Student: The target is a DUF2007 domain-containing protein from Bacteroidota, possibly just one domain of it: MESHYKKIYSGNFIIIQLLSARLEEAGINPIVKDESHLGLSAVGVSDYQGEIDLYVNENEMDKAGQVIEDTLSRMKSENKD

The starting binder is a nanobody: QVQLQESGGGLVQPGGSLRLSCAASGFTFSAGLMSWVRQAPGEGREWVSDIYWRSGTTYYADSVKGRFTIARDNVKNTLYLLMDSLKSDDTAVYYCARAQFFGAPSDEDIYWGQGTQVTVSS

Modelled complex:
Amino acid sequence: MESHYKKIYSGNFIIIQLLSARLEEAGINPIVKDESHLGLSAVGVSDYQGEIDLYVNENEMDKAGQVIEDTLSRMKSENKD
Amino acid sequence: QVQLQESGGGLVQPGGSLRLSCAASGFTFSAGLMSWVRQAPGEGREWVSDIYWRSGTTYYADSVKGRFTIARDNVKNTLYLLMDSLKSDDTAVYYCARAQFFGAPSDEDIYWGQGTQVTVSS
Repeated sequence: MESHYKKIYSGNFIIIQLLSARLEEAGINPIVKDESHLGLSAVGVSDYQGEIDLYVNENEMDKAGQVIEDTLSRMKSENKD
Repeated sequence: QVQLQESGGGLVQPGGSLRLSCAASGFTFSAGLMSWVRQAPGEGREWVSDIYWRSGTTYYADSVKGRFTIARDNVKNTLYLLMDSLKSDDTAVYYCARAQFFGAPSDEDIYWGQGTQVTVSS
């Protein structure tokens, strides 16, 4: 059975938790997948949190993309001061 | 199959202006980050500018702030880079790029165009 889930975000756990909450508010139930990075450099320990992936159903990609972009673009605006 | 095609490069004198275009085929631009990246001869790739497609929020490298403007046109499914006050240091091949998802994609998850040459010569 083919899954119709597609990766929509890859990054650290804290951002994943925020995005998941915002997606759930919009009626979307994402799948969180923690994947190890193999063959990483000598600093592989420091990069572990950058391998957590967020998936949504393919038919939810457009709505989920709107939620994620709105969330991420607001975060970057606030960090600029 | 996503394809990105840049155009609008050319030879221009210092202080001149150019407008680069990046047309997409194989998908309609929707929410997501679109980028311009440039590569001068013998150098690594240098990020130039980003735009979030839906919100329109923009970001620029310090080296181009105040001189370059990134923009998008949803109707034409086209990304632009308006370059003013061009300098010899801006000479490079300019690429548009689109990650397949948000966050920190690896290189294999990024669609790149073929590039368009910009040459600023006195």

How does it sit on the target?

Tutor: Every structure and outcome here is computed, and none is confirmed by experiment. Numbering is sequential along each chain and follows no antibody scheme.

The nanobody's CDR3 loop lies along a target strand. Its Phe101 rests against Lys7, Ile8, Tyr9 and Ser10, while backbone hydrogen bonds join its Phe102 to Ile8 and Ser10 and its Ala104 to Ser10. Phe102 also spans from that strand to a target helix. On the helix, Glu69 is surrounded by the binder's Ala31 and Gly32 from CDR1 and Tyr52, Arg54 and Ser55 from CDR2. This design is our first reference, meaning the best so far, on which each candidate is built.

Student: What does Y52D/F101S do?

Tutor: Predicted binding is greatly reduced. The binder gives up the ring lying against the target's Glu69 and Ser73 and the ring covering the strand. No reliable pose emerges, so it is only an inference that Ser101 is too small or that Asp52 repels Glu69.

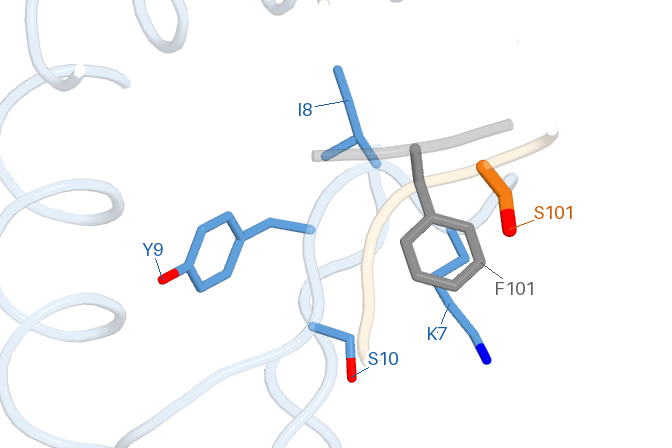
F101S laid onto the reference pose, with the old side chain gray, the new one orange and target residues Lys7 to Ser10 blue. In every panel, a dashed line is a polar contact in that particular model; the text goes by what most predictions agree on, which may be fewer bonds.

Student: And F101Y/F102P?

Tutor: It reduces predicted binding and leaves the binder's placement uncertain. Proline lacks both the ring that bridges strand and helix and the backbone NH used in strand pairing. That makes it the likelier culprit, though Tyr101 is not tested alone.

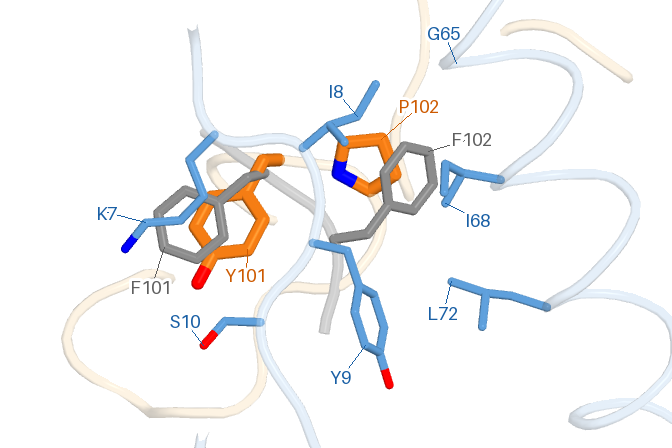
F101Y/F102P with the target's Lys7 to Ser10, Gly65, Ile68 and Leu72.

Student: What about Y52L/R54S, in CDR2?

Tutor: Predicted binding is improved, and this candidate becomes the reference. Leu52 still touches the target's Glu69 but not Ser73, and Ser54 keeps the backbone hydrogen bond to Glu69 while losing arginine's contact with Gln66. Nearby, the binder's Ala31 now meets Gln66, its Trp53 backbone bonds to Glu69, and its Ser55 bonds to Ser73. Smaller side chains may let the loop settle closer to the helix.

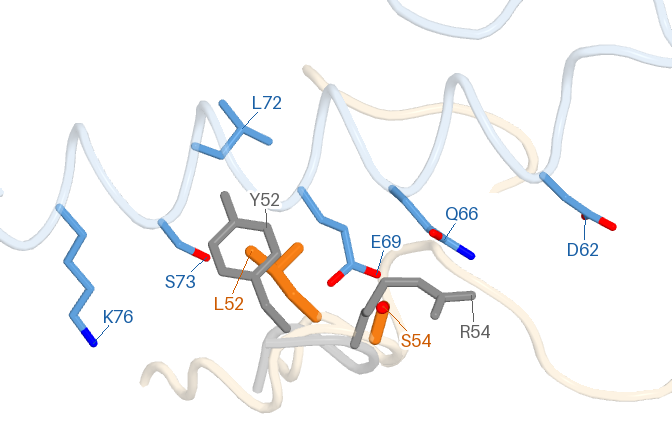
Y52L/R54S with target residues including Gln66, Glu69, Leu72 and Ser73.

Student: How does F101Y/F102P fare on this new reference?

Tutor: Here predicted binding is sharply reduced, and there is no dependable pose. The revised CDR2 apparently cannot make up for disturbing the phenylalanines that lie on the target strand.

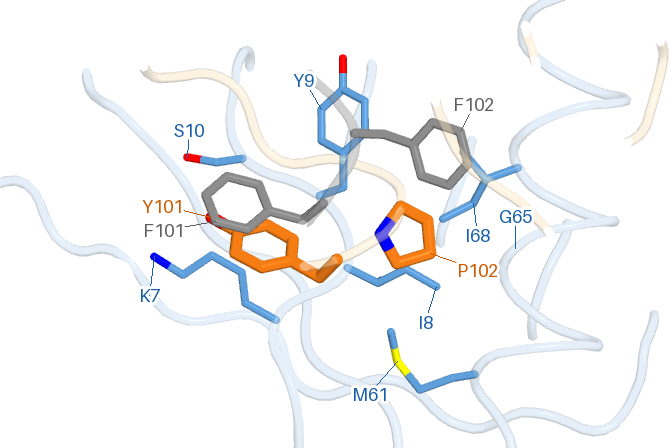
F101Y/F102P laid onto the reference pose, near the target's Lys7 to Ser10, Met61, Gly65 and Ile68.

Student: What happens with A31R/G103W?

Tutor: There is a large reduction in predicted binding. In the reference, Ala31 sits against the target's Gly65, Gln66 and Glu69, and Gly103 only grazes Tyr9 and Ser10. The candidate cannot be placed reliably. Tryptophan might crowd the strand or distort CDR3, and arginine might fit poorly against the helix.

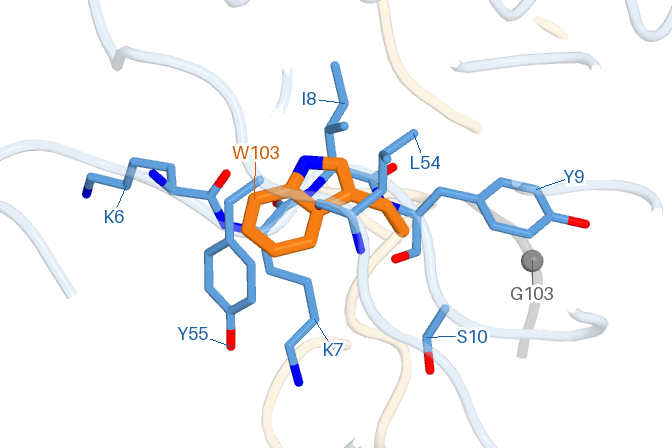
G103W laid onto the reference pose, with the target's Lys6 to Ser10, Leu54 and Tyr55.

Student: And S55H/F101D?

Tutor: Predicted binding is greatly reduced, and the binder adopts a different pose. Ser55's hydrogen bonds to the target's Glu69 and Ser73 give way to a His55 contact with Glu78, while Asp101 makes no lasting contact. A small charged group is probably a poor substitute for a ring covering the strand.

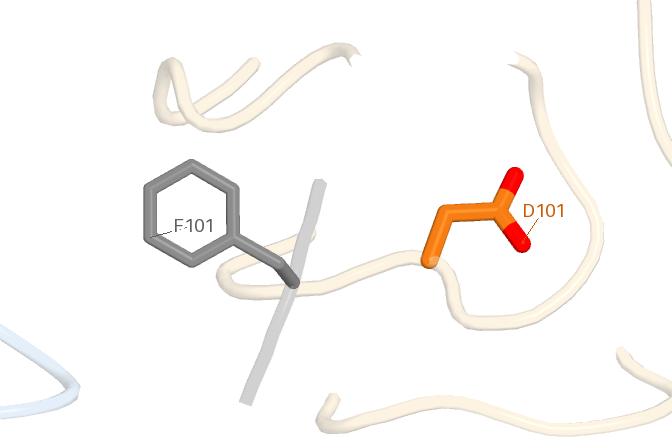
F101D with the old binder laid onto the new pose, and no target residue near enough to draw.

Student: What does A31Q/G32Y do in CDR1?

Tutor: It strongly reduces predicted binding, leaving no trustworthy pose. The reference's Gly32 bonds through its backbone to the target's Glu69, with Ala31 touching the helix beside it. So close an approach may leave no room for tyrosine at 32, although glutamine could contribute too.

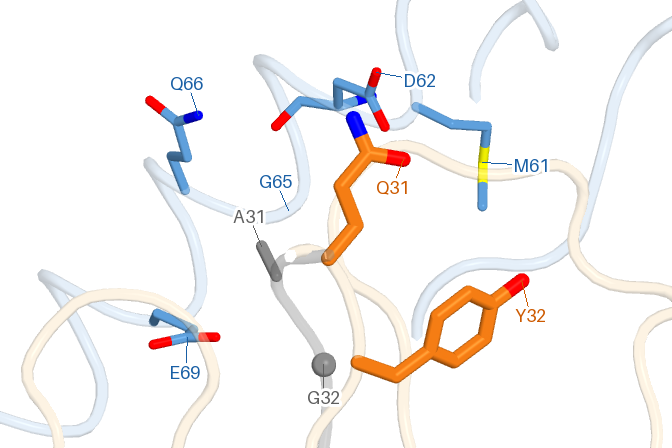
A31Q/G32Y laid onto the reference pose, by the target's Met61, Asp62, Gly65, Gln66 and Glu69.

Student: How about S54H/F102V?

Tutor: Predicted binding is much reduced. The new contacts are uncertain, but valine seems too short to reach from the target's Ile8 and Tyr9 across to Gly65, Ile68 and Glu69 as Phe102 does. His54 also adds bulk where the binder's backbone bonds to Glu69.

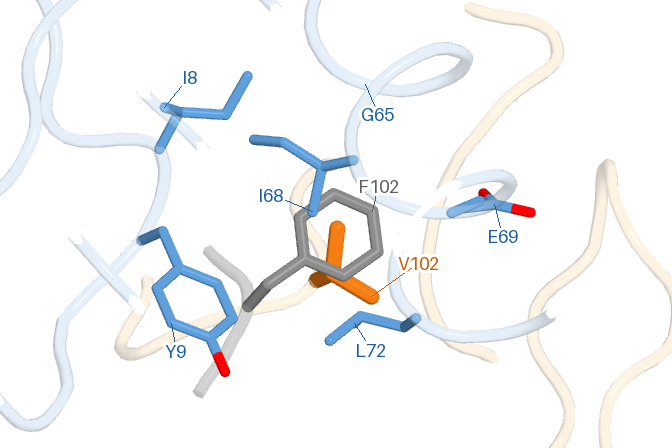
F102V among the target's Ile8, Tyr9, Gly65, Ile68, Glu69 and Leu72.

Student: And A31F/S55I?

Tutor: Predicted binding is greatly improved, so both replacements join the reference. Where Ala31 touches the target's Gly65, Gln66 and Glu69, Phe31 reaches Ile8, Met61, Asp62 and Gly65. Ile55 loses serine's side-chain hydrogen bonds but keeps the backbone bond to Glu69 and rests against Glu69 and Ser73. The binder's Leu52 also gains contact with Leu72, while its Phe102 leaves Gly65. Burying more nonpolar surface plausibly explains the gain, though neither replacement can be credited alone.

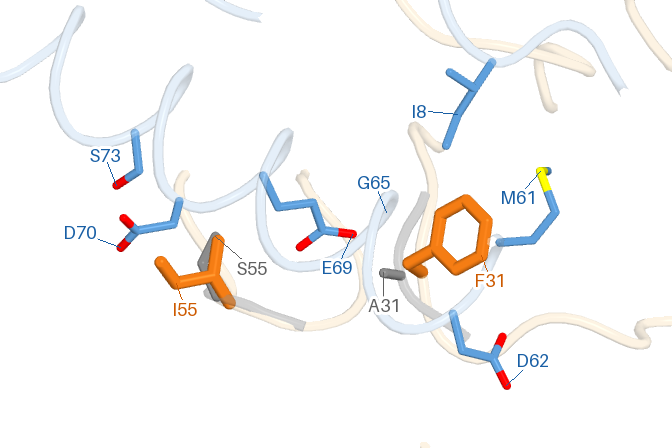
A31F/S55I with target residues including Ile8, Met61, Asp62, Gly65, Glu69 and Ser73.

Student: What follows from F31L/L52R?

Tutor: A steep reduction in predicted binding, without a settled pose. Leucine may fill the space by the target's Ile8 and Met61 less well than Phe31. Arg52 could in principle pair with Glu69, but it puts a long, charged side chain where Leu52 meets the nonpolar Leu72.

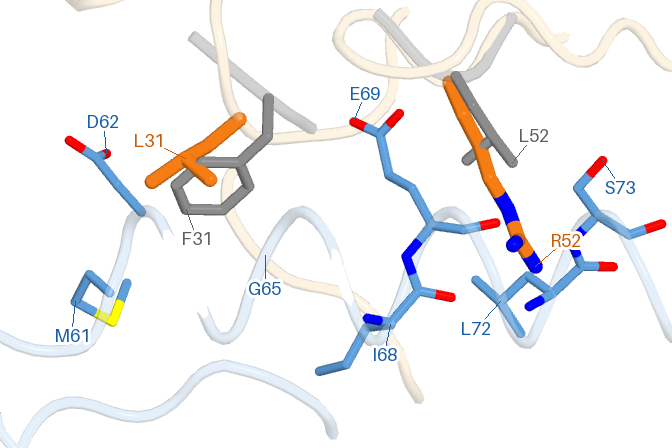
F31L/L52R laid onto the reference pose, with target residues including Met61, Gly65, Glu69 and Leu72.

Student: What about S30N/L52W?

Tutor: Predicted binding is reduced. Ser30 hardly reaches the target, whereas Asn30 hydrogen-bonds to Asp62, and Trp52 adds Ser73 to leucine's contacts with Glu69 and Leu72. However, the binder's Ile55 and Thr57 both lose Ser73, including a hydrogen bond from Thr57. The large ring seems to displace its neighbours.

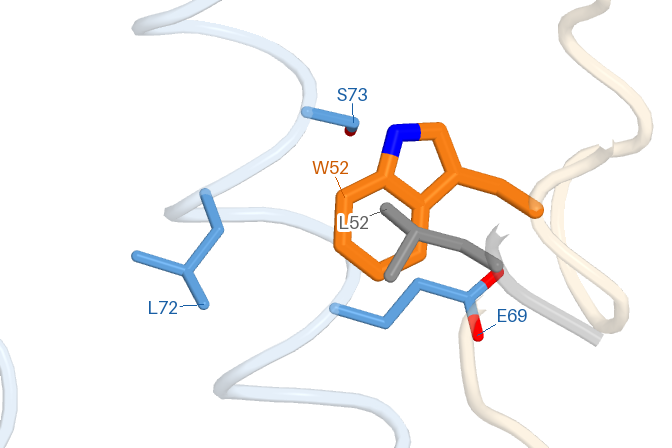
L52W beside the target's Glu69, Leu72 and Ser73.

Student: And L52E/S54R?

Tutor: That pair greatly reduces predicted binding and yields no convincing pose. Glu52 would bring a negative charge to leucine's place beside the target's Glu69 and Leu72, which is probably unfavorable. Arg54 restores the starting residue, and its share cannot be separated.

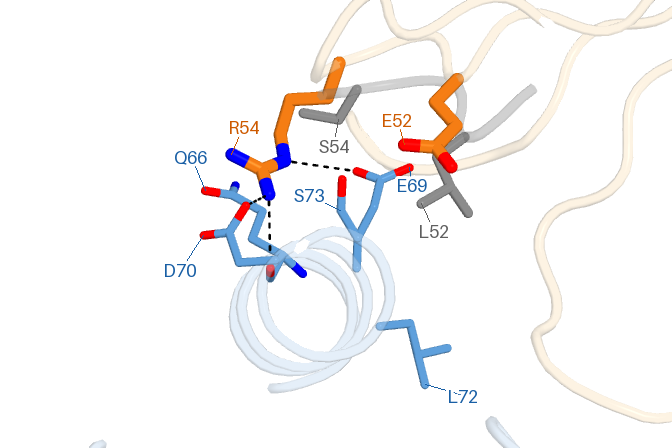
L52E/S54R with the target's Gln66, Glu69, Asp70, Leu72 and Ser73.

Student: How does F29M/T57H do?

Tutor: Predicted binding is heavily reduced, and the pose shifts. Neither residue at 29 holds a contact with the target. Thr57 touches and hydrogen-bonds to the target's Ser73, which His57 only brushes. The binder's Leu52 also loses Leu72, Ile55 loses Ser73, and Thr58 loses its backbone bond to Lys76, suggesting that CDR2 is unseated.

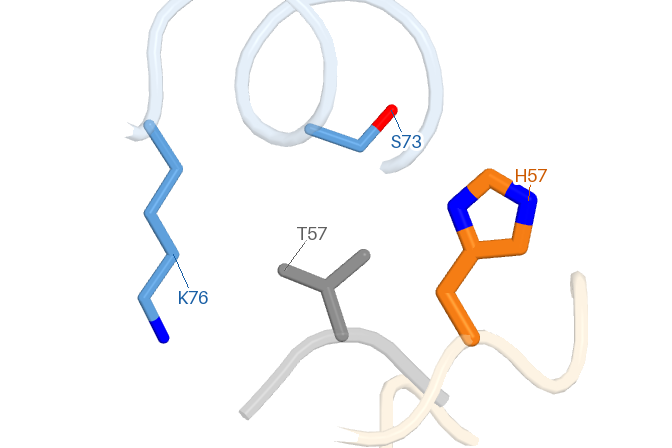
T57H near the target's Ser73 and Lys76.

Student: What does S30G/F101R give?

Tutor: Greatly reduced predicted binding, with the placement unresolved. Ser30 has little contact to lose, though glycine could loosen CDR1. Arg101 removes the ring from the strand and would bring positive charge near the target's Lys7, which may matter more.

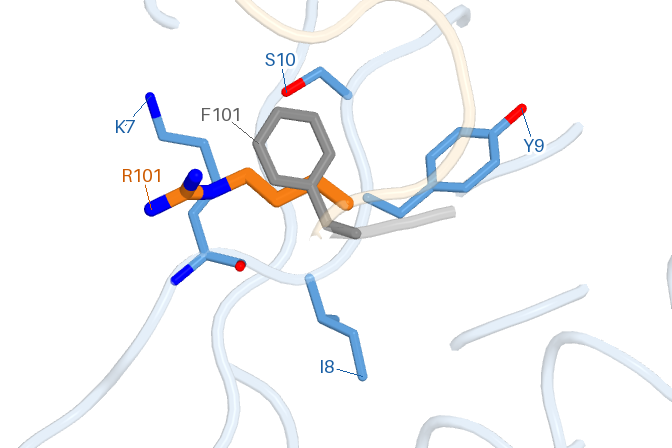
F101R with the target's Lys7, Ile8, Tyr9 and Ser10.

Student: And T58H/F102L?

Tutor: Predicted binding is reduced by a wide margin. Leu102 keeps the backbone bonds to the target's Ile8 and Ser10 and still touches Tyr9 and Ile68, but loses phenylalanine's packing against Ile8, Glu69 and Leu72. His58 loses the backbone bond to Lys76, and the binder's Leu52 and Ile55 let go of Leu72 and Ser73. Strand pairing alone appears insufficient.

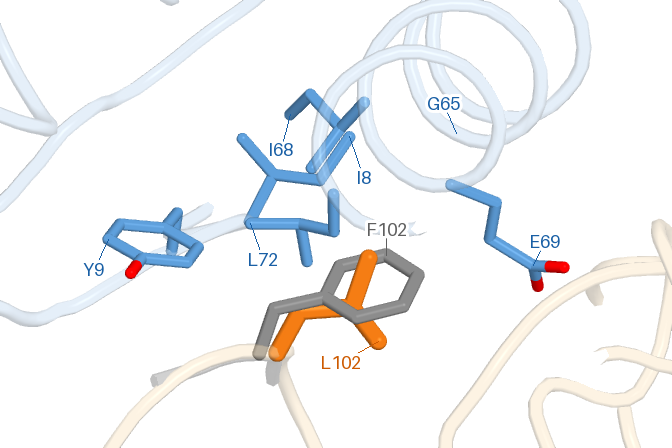
F102L among the target's Ile8, Tyr9, Gly65, Ile68, Glu69 and Leu72.

Student: What about F29H/Y59V?

Tutor: It reduces predicted binding. Unlike Phe29, His29 touches the target's Met61 and hydrogen-bonds to Asp62, while Val59 meets Lys76 as tyrosine does. The contacts do not explain this result.

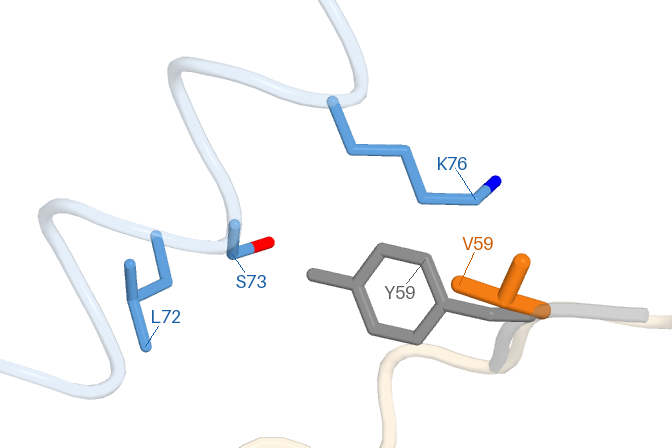
Y59V with the target's Leu72, Ser73 and Lys76.

Student: And T58Q/G103S?

Tutor: Predicted binding is sharply reduced. Gln58 preserves the backbone bond to the target's Lys76. Ser103 gains a hydrogen bond to the backbone of Ser10, which glycine only skims, but the binder's Phe102 and Ala104 lose their backbone bonds to that residue, and Phe101 no longer touches it. The new bond seems to come at the expense of strand pairing.

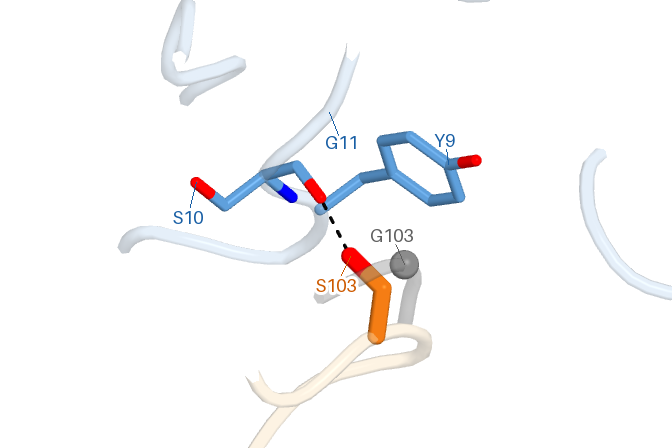
G103S beside the target's Tyr9, Ser10 and Gly11.

Student: Which design ranks highest overall?

Tutor: The one carrying A31F/Y52L/R54S/S55I. Its predicted binding is greatly improved over the start, and its interface is modelled with moderate confidence. Its sequence is: QVQLQESGGGLVQPGGSLRLSCAASGFTFSFGLMSWVRQAPGEGREWVSDILWSIGTTYYADSVKGRFTIARDNVKNTLYLLMDSLKSDDTAVYYCARAQFFGAPSDEDIYWGQGTQVTVSS

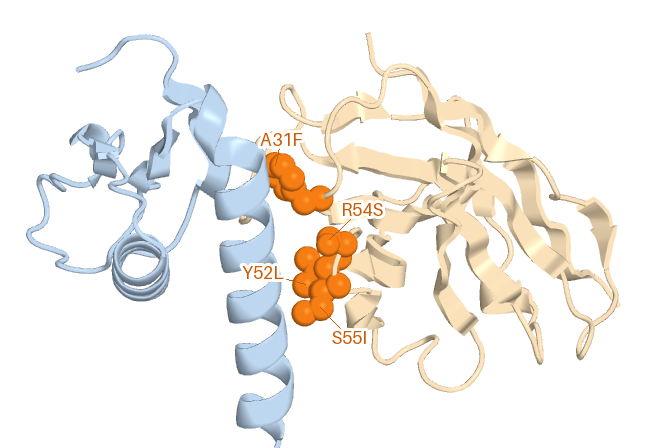
The final complex, with the target pale blue, the binder pale orange and the side chains of A31F/Y52L/R54S/S55I as orange spheres.

Student: So what does this target want from a binder?

Tutor: The predictions favor holding the strand and the helix together, although the replacements come in pairs, so preferences at single positions are inferences. In CDR3, they favor Phe101 over the strand, Phe102 bridging to the helix, and glycine at 103, which leaves the backbone at 102 and 104 free to pair with the target.

Along the helix, they favor an aromatic ring at binder position 31, reaching the target's Ile8 and Met61, and medium-sized nonpolar side chains at 52 and 55, near Leu72 and Ser73. The target's Glu69 is held by backbone hydrogen bonds from Ile55 and the small Gly32 and Ser54. Further along, the binder's Thr57 bonds to Ser73, and its Thr58 and Tyr59 meet Lys76.

They disfavor charge at binder positions 52 and 101, losing the ring at 102, and extra bulk at 32, 52, 57 or 103. A new hydrogen bond is no guarantee of improved predicted binding, especially when existing ones are lost along the way.